# Antibody Fv replacements against toxin HicA

The target is toxin HicA from an Actinomycetes bacterium.

Target sequence (residues cited without a prefix): MKKIEKSLRNLRNNPENAQFAELLAVCVYFFGKPHRHGGSHIVFRTGLLEDPRIVIQARGKSAMGYQVRQLLMLIDKMERDSSHD

Starting Fv (heavy chain H:, light chain L:, each numbered sequentially): VH: DVQLQESGPSLVKPSQTLSLTCSVTGDSITSGDWSWIRKFPGNRLEYMGYVGYDGDTYYNPSLKSRISITRDTSKNQYYLDLNSVTTEDTATYYCANLLNGYWGQGTLVTVSA VL: DIVLTQSPATLSVTPGNSVSLSCRASQSFFIILHWYQQKSHESPRLLIKYKRKRESGIPSRFSGSGSGTDFTLSINSVETEDFGMYFCQQYFQQLRTFGGGTKLEIK

Modelled complex:
């Protein structure tokens, strides 16, 4: 099983208790090099006009659940657009 | 209306630096990401990179050590510098905001002795 | 290494007929794919974004389709202003990669 597919499954199963390191790894896989806005915010360019950036921030070792859900919605949108003919 | 206009020399000698300016009107360059793209003889397109809304940059790995993209927000301009050019850098150079679909008209730069 | 292979390289058509242009990607997942038109002495123009979404102002005779690695730009009832180059373009991790293009020319 590919590592990123496992990470996506973990995020989908339990977004409210996700590890920040896993959220970060998925973002890096899809969007490439992160950009920091000083402090704890990490910004990724998505290549999408309607959602051109996604922002993530750690809460200790944990991801913020709403940011995990935002990422998953964006990925589902990308999959839907690619599979919806 | 947003307009982009390339300017700079049309002839550059090998080993020199190719320098171009993109002048943007109708929008602030702090509003998005601003790219350079080139078209080679034979119609192949190559994405070169961008300077972002925040001044961060991205460069195509194929150009990494030779390329610099900078901006001047007070003039609403951004720039391409391509170092150590060869005749293989002969191309039409475009500035663009790709997410919004804005392109300049393009400028042909010939690299020749 | 992402490679976009467009075929055919040249497509000759009589105005009024319909055509399909092919773009094949070397990888199959999470593809953001766009189609551009470039006429002689003009800059590229975005036609179709996200595989099938027409850009504003693009005539309805243009449509995009496809899934997996195989994508198609269709032009129903080609008009004389449609002749020129067509490129597919993939976005991945901030890099844009263009296909080699298809030249649409009058038969």
């Amino acid at each position: 099983m590919k590592k990123i597919e496992k990470s996506l499954r973990n995020l989908r199963n339990n977004p409210e208790n996700a590890q920040f390191a896993e959220l970060l790894a998925v973002c890096v896989y899809f969007f490439g090099k992160p950009h920091r806005h000083g402090g704890s915010h990490i910004v990724f360019r998505t290549g999408l006009l309607e959602d051109p950036r996604i922002v993530i921030q750690a809460r200790g070792k944990s991801a913020m659940g709403y940011q995990v859900r935002q990422l998953l919605m964006l990925i589902d949108k990308m999959e839907r657009d690619s599979s919806h003919d | 209306d947003v307009q982009l206009q390339e300017s700079g020399p049309s002839l550059v000698k090998p080993s020199q630096t190719l320098s171009l300016t993109c002048s943007v009107t109708g929008d602030s360059i702090t509003s998005g990401d601003w790219s350079w793209i080139r078209k080679f003889p034979g119609n192949r397109l190559e994405y070169m990179g961008y300077v972002g809304y925040d001044g961060d940059t991205y460069y195509n790995p194929s150009l990494k050590s030779r390329i610099s993209i900078t901006r001047d927000t007070s003039k609403n301009q951004y720039y391409l510098d391509l170092n150590s050019v060869t005749t293989e850098d002969t191309a039409t150079y475009y500035c663009a905001n790709l997410l919004n679909g804005y392109w300049g008209q393009g400028t042909l730069v010939t690299v020749s002795a | 290494d992402i490679v976009l292979t467009q075929s055919p390289a040249t497509l000759s058509v009589t105005p009024g007929n319909s055509v399909s242009l092919s773009c094949r990607a070397s990888q199959s997942f999470f593809i953001i794919l766009h189609w551009y038109q470039q006429k002689s002495h003009e800059s590229p123009r975005l036609l179709i974004k996200y595989k099938r979404k027409r850009e504003s102002g693009i005539p309805s005779r243009f449509s995009g389709s496809g899934s997996g690695t195989d994508f198609t730009l269709s032009i129903n009832s080609v008009e004389t202003e449609d002749f020129g180059m067509y490129f597919c373009q993939q976005y991945f991790q901030q890099l844009r990669t263009f296909g080699g293009g298809t030249k649409l020319e009058i038969k």

All structures and outcomes are model predictions, untested by experiment.

## 1. H:L99F, L:Y91E and L:Q93F

H:L99 packs against G47 and L49, and L:Y91 against T46 and G47. L:Q93 contacts F31 and G32 and hydrogen-bonds to the Y29 backbone. Against the running best, the starting Fv, this candidate likely loses on binding by a wide margin. No reliable pose emerges, so the cause is unresolved.

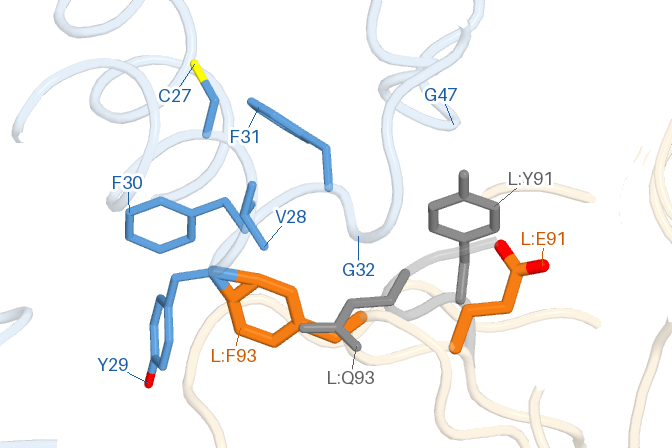
L:Q93F and L:Y91E near target Y29, F31, G32 and G47, with old side chains gray, new ones orange and target residues blue. Dashes in these pictures mark polar contacts in a single prediction; some don't hold up in repeat predictions, and the text doesn't count them.

## 2. H:G52Y, L:R52N and L:Y91T

H:G52 grazes R45, L:R52 hydrogen-bonds to the D81 and H84 backbones, and L:Y91 rests on T46 and G47. In the prediction, the candidate greatly underperforms the running best. Its placement is uncertain, although tyrosine may be too bulky for the glycine's site.

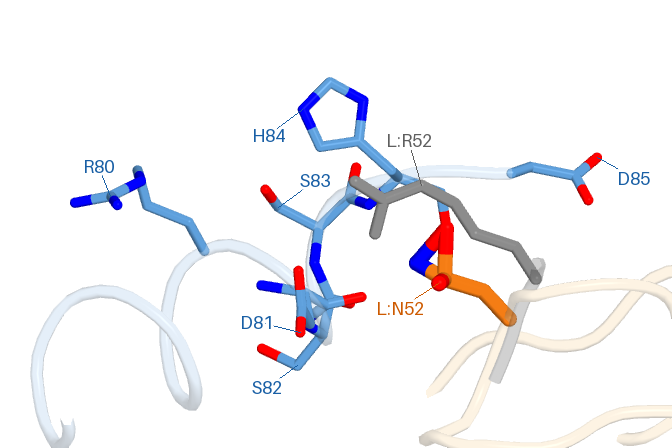
L:R52N beside target D81, S82, H84 and D85.

## 3. H:D56N, L:F29N and L:Y91R

H:D56 hydrogen-bonds to H35, L:F29 lies against Y29, and L:Y91 covers T46 and G47. With these replacements, much predicted affinity is lost. L:R91 bonds to the T46 backbone, but H:N56 only brushes H35 and R45, and L:N29 contacts M1 instead. Removing a carboxylate near H35 and R45 may contribute.

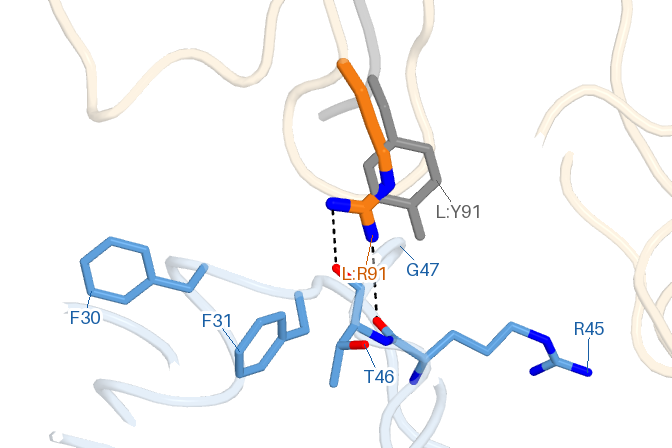
L:Y91R beside target R45, T46 and G47.

## 4. H:G52S and H:D54S

H:G52 scarcely reaches R45, whereas H:D54 forms a salt bridge with it and hydrogen-bonds to H35. Against the running best, the pair likely loses on binding. H:S52 gains a hydrogen bond to R45, but H:Y50 loses its own, and H:S54 keeps neither of the aspartate's bonds. A neutral hydroxyl is probably a poor substitute for a charged partner to arginine.

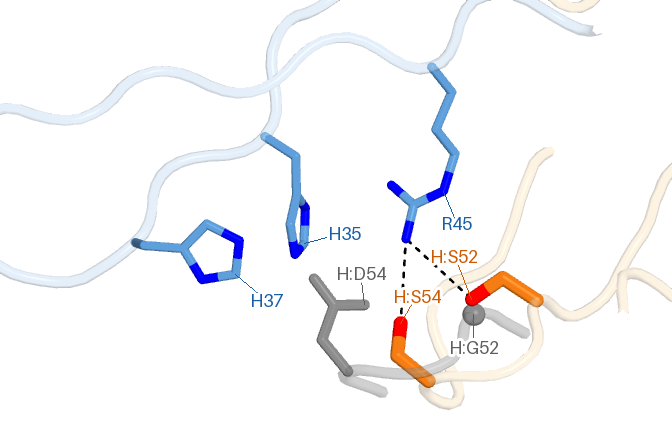
H:D54S and H:G52S near target H35 and R45.

## 5. H:Y50H and L:Y50H

H:Y50 lies against R45 and hydrogen-bonds to it, while L:Y50 contacts L48 and bonds to the L49 backbone. The modelled candidate underperforms the running best. Both histidines make only glancing contact, and the bond from H:D56 to H35 disappears. The shorter rings may lack the reach of tyrosine.

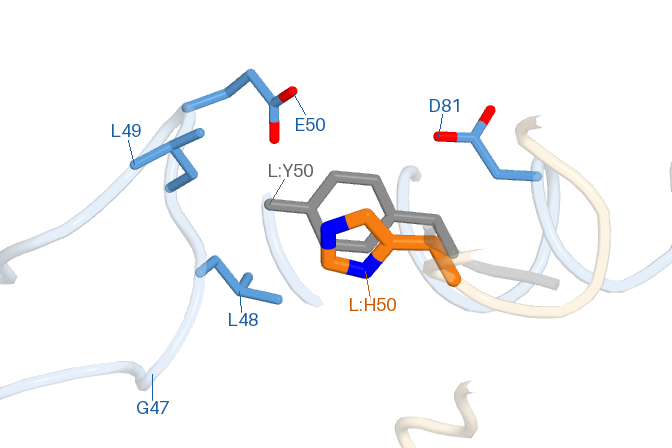
L:Y50H beside target L48, L49 and E50.

## 6. H:G52Q and L:Y50F

H:G52 sits at the edge of R45, and L:Y50 engages L48 and the L49 backbone. As a result of these replacements, predicted affinity falls sharply. The model finds no dependable pose. Crowding at H:52 and loss of the tyrosine hydroxyl are both plausible causes.

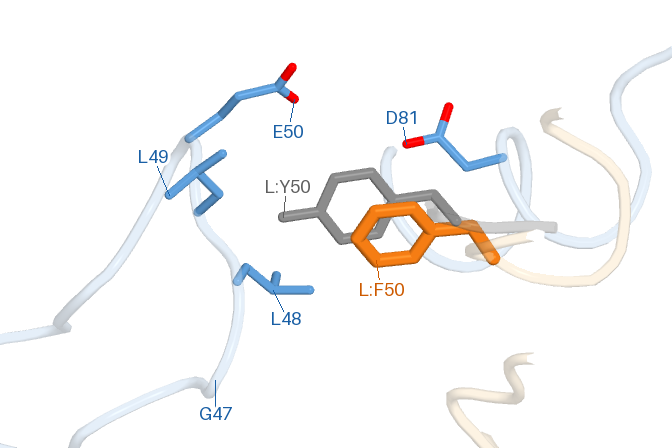
L:Y50F near target G47, L48 and L49.

## 7. H:Y53E, L:K49Y and L:Y91N

H:Y53 packs against R45 and R53, framework residue L:K49 skims L49 and E50, and L:Y91 contacts T46 and G47. Against the running best, this set likely loses heavily on binding. H:E53 forms a salt bridge with R53, but L:Y49 and L:N91 make little contact, and the R45 salt bridge passes from H:D54 to H:D56. The new charge pair may not repay the lost aromatic packing.

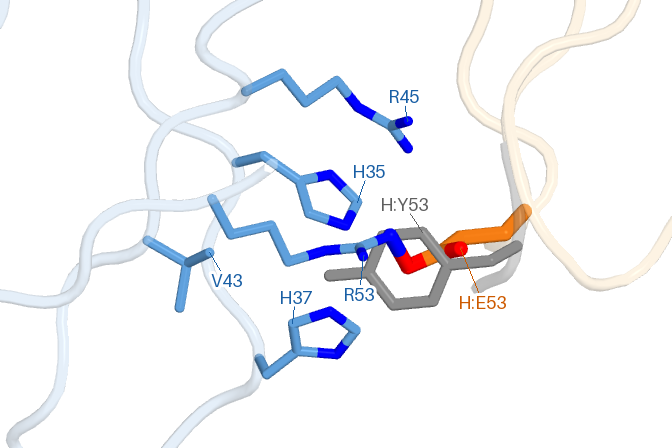
H:Y53E near target R45 and R53.

## 8. H:G101S and L:L95K

Neither H:G101 nor L:L95, both in the third CDRs, contacts the target consistently. The candidate is predicted to outperform the running best, and both replacements are carried forward. The new residues also stay off the target, while L:I32 gains contact with G47. The effect may be indirect, through loop conformation; the contacts do not establish a cause.

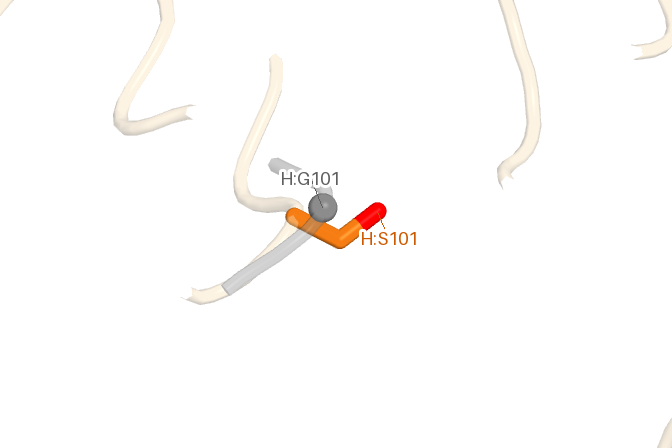
H:G101S, with no target residue close enough to be drawn.

## 9. H:L99F and L:Q93I

H:L99 now rests on G47, L48 and L49, while L:Q93 contacts F31, G32 and the Y29 backbone. With this pair, a large amount of predicted affinity is lost. As in candidate 1, which shares H:L99F, no credible pose is found. The ring may fit poorly, but both candidates also remove L:Q93.

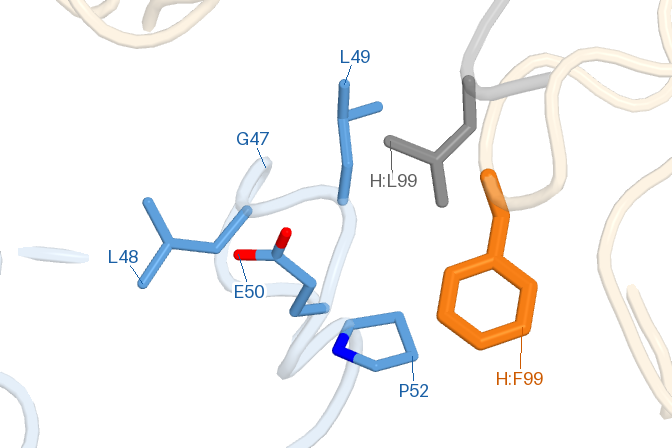
H:L99F beside target G47, L48 and L49.

## 10. H:D56M, L:K49W and L:Q93W

H:D56 hydrogen-bonds to H35, L:K49 grazes L49, and L:Q93 engages Y29, F31 and G32. Against the running best, the candidate likely loses badly on binding. L:W93 keeps those contacts and adds a bond to the F30 backbone. However, H:M56 touches H35 without bonding, L:W49 hardly reaches E50, and L:Y50 and L:Q94 lose backbone bonds. The added bulk may displace neighboring polar contacts.

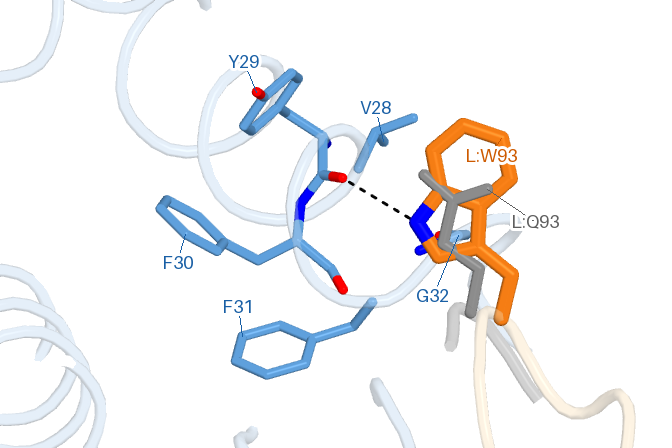
L:Q93W beside target Y29, F30, F31 and G32.

## 11. H:L99P, L:Y91L and L:K95L

H:L99 spans G47 to L49, L:Y91 touches T46 and G47, and L:K95 has no stable target contact. The modelled candidate falls far below the running best. H:P99 retains only L49, L:L91 retains only G47, and L:L95 stays off the target. Heavy-chain packing on R45 and H35 also thins, possibly because proline reshapes CDR-H3.

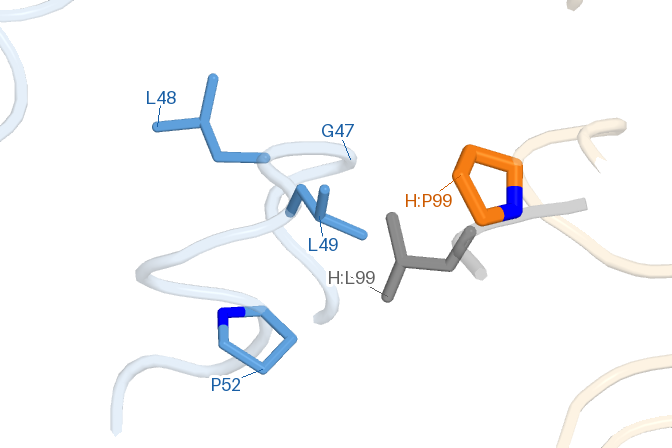
H:L99P near target G47, L48 and L49.

## 12. L:F29V, L:F30Y and L:I32Y

In the running best, L:F29 only brushes Y29, L:F30 has no persistent contact, and L:I32 packs against G47 and L48. As a result of these CDR-L1 replacements, predicted affinity is gained, and all three are carried forward.

L:V29 is off the target, but L:Y30 contacts Y29, F30 and S82. L:Y32 covers T46, G47, L48 and M78 and hydrogen-bonds to the T46 backbone. Nearby, L:I31 gains D81 and S82, while L:Y91 and L:Q93 give up some packing. Tyrosine probably suits this patch because it offers a ring to nonpolar side chains and a hydroxyl to exposed backbone, though no replacement is isolated.

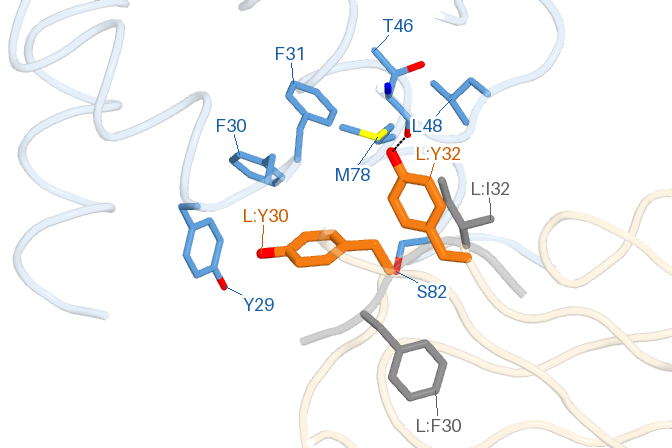
L:I32Y and L:F30Y among target Y29, F30, T46, L48, M78 and S82.

## 13. L:F92M and L:Q93L

L:F92 lies against Y29 and F30, and L:Q93 hydrogen-bonds to the Y29 backbone. Against the running best, the pair likely loses on binding by a large margin. L:M92 scarcely meets Y29, L:L93 contacts only G32, and L:Q94 loses its bond to the R45 backbone. Aromatic packing and the glutamine's bond may together position CDR-L3.

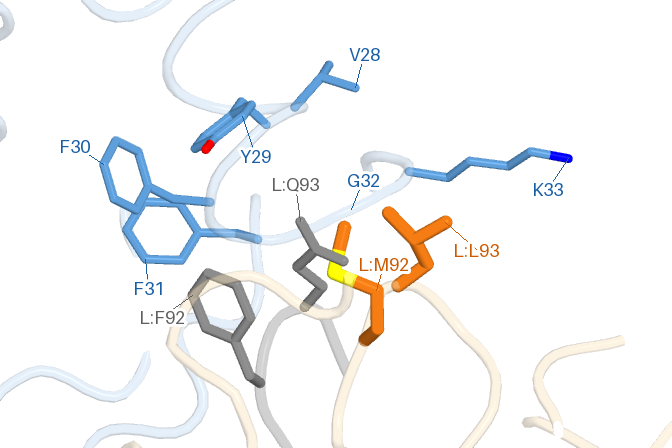
L:Q93L and L:F92M near target Y29, F30 and G32.

## 14. H:L98Q, L:Y91N and L:R96Y

H:L98 and L:R96 make no regular target contact, while L:Y91 touches G47 and bonds to its backbone. The candidate is predicted to outperform the running best, and all three replacements are kept.

H:Q98 and L:Y96 remain off the target, and L:N91 only grazes G47. Elsewhere, H:D56 gains a salt bridge with R45, L:Y30 reaches E79, and L:K49 contacts L49 as H:L99 releases it, so the benefit appears indirect. L:Y91N also occurs in the much poorer candidate 7. Its companions there may be responsible, or L:Y32 may now make the ring at L:91 dispensable.

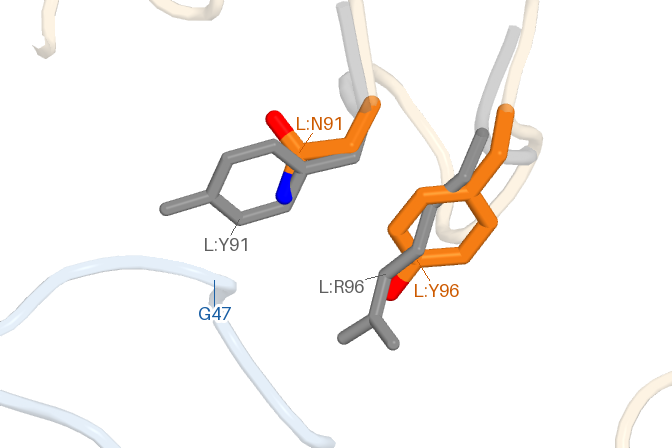
L:Y91N and L:R96Y with target G47.

## 15. H:N100L, L:Y32I and L:K51R

H:N100 has no steady partner on the target, and L:Y32 covers T46 to L48 and M78. L:K51 bonds to the D81, S82 and H84 backbones and forms a salt bridge with D85. With these replacements, predicted affinity drops steeply. The pose shifts, leaving L:I32 barely against M78, L:R51 barely against E79 and H:L100 still off the target. Two anchors probably fail together; arginine keeps lysine's charge but does not reproduce its bonds.

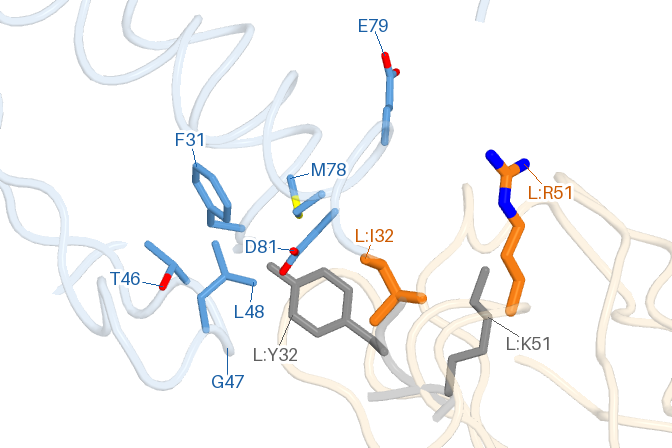
L:Y32I and L:K51R near target T46, L48, M78, E79 and D81.

## 16. H:G52D, L:S28L and L:F92V

H:G52 lightly touches R45, L:S28 has no lasting contact, and L:F92 packs against Y29 and F30. Against the running best, the candidate likely loses on binding. H:D52 hydrogen-bonds to H35, but H:D54 and H:D56 both lose their R45 salt bridges. L:L28 merely grazes S82, and L:V92 leaves the target. An extra carboxylate may disturb the acidic cluster, while valine seems too short to replace the ring.

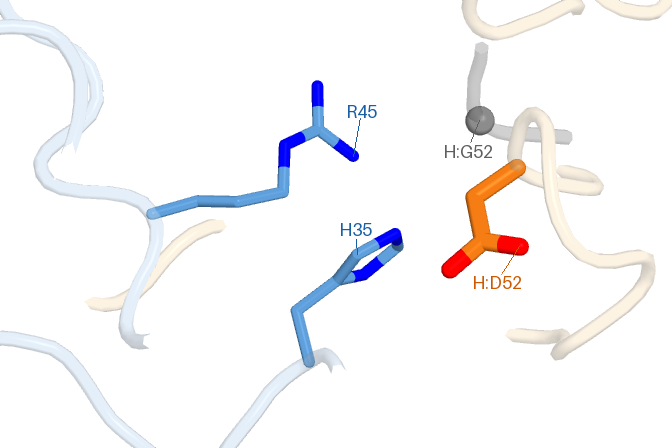
H:G52D near target H35 and R45.

## The resulting design

Candidate 14 is the best overall, with a confidently modelled interface and predicted binding far better than the start. It carries H:L98Q, H:G101S, L:F29V, L:F30Y, L:I32Y, L:Y91N, L:L95K and L:R96Y.

Final sequence: VH: DVQLQESGPSLVKPSQTLSLTCSVTGDSITSGDWSWIRKFPGNRLEYMGYVGYDGDTYYNPSLKSRISITRDTSKNQYYLDLNSVTTEDTATYYCANQLNSYWGQGTLVTVSA VL: DIVLTQSPATLSVTPGNSVSLSCRASQSVYIYLHWYQQKSHESPRLLIKYKRKRESGIPSRFSGSGSGTDFTLSINSVETEDFGMYFCQQNFQQKYTFGGGTKLEIK

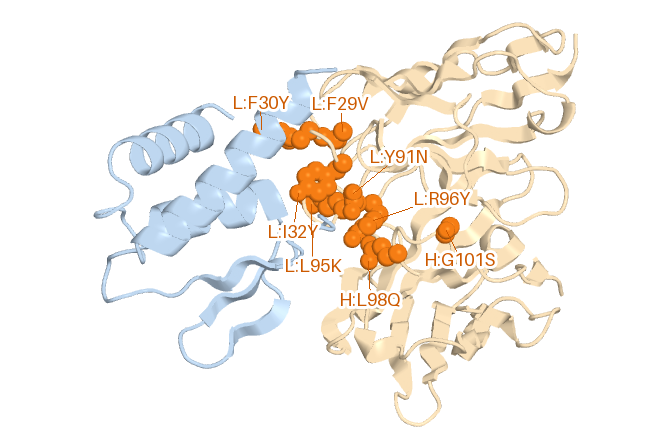
The final complex, with the target pale blue, the binder pale orange and side chains that differ from the start as orange spheres.

## What the predictions favor

Around target R45 and H35, the predictions favor carboxylates at H:33, H:54 and H:56, with H:Y53 lying against the arginine. Across T46 to L49, they favor tyrosines at L:32 and L:50, which combine packing with hydrogen bonds to the target backbone.

Target Y29 and F30 suit an aromatic ring at L:92 and glutamine at L:93, while L:Q94 bonds to the R45 backbone. L:Y30 links F30 to E79 and S82, with L:I31 packing alongside. The target's C-terminal stretch suits lysine at L:51, which engages both backbone and D85.

The predictions argue against adding a side chain at H:G52, neutralizing the CDR-H2 aspartates, shortening the L:32, L:50 or L:92 rings, putting phenylalanine or proline at H:99, and making L:93 hydrophobic. Every candidate combines replacements, so these preferences remain inferences. Positions off the interface also merit attention, since candidate 8 improves predicted binding without changing any contacting residue.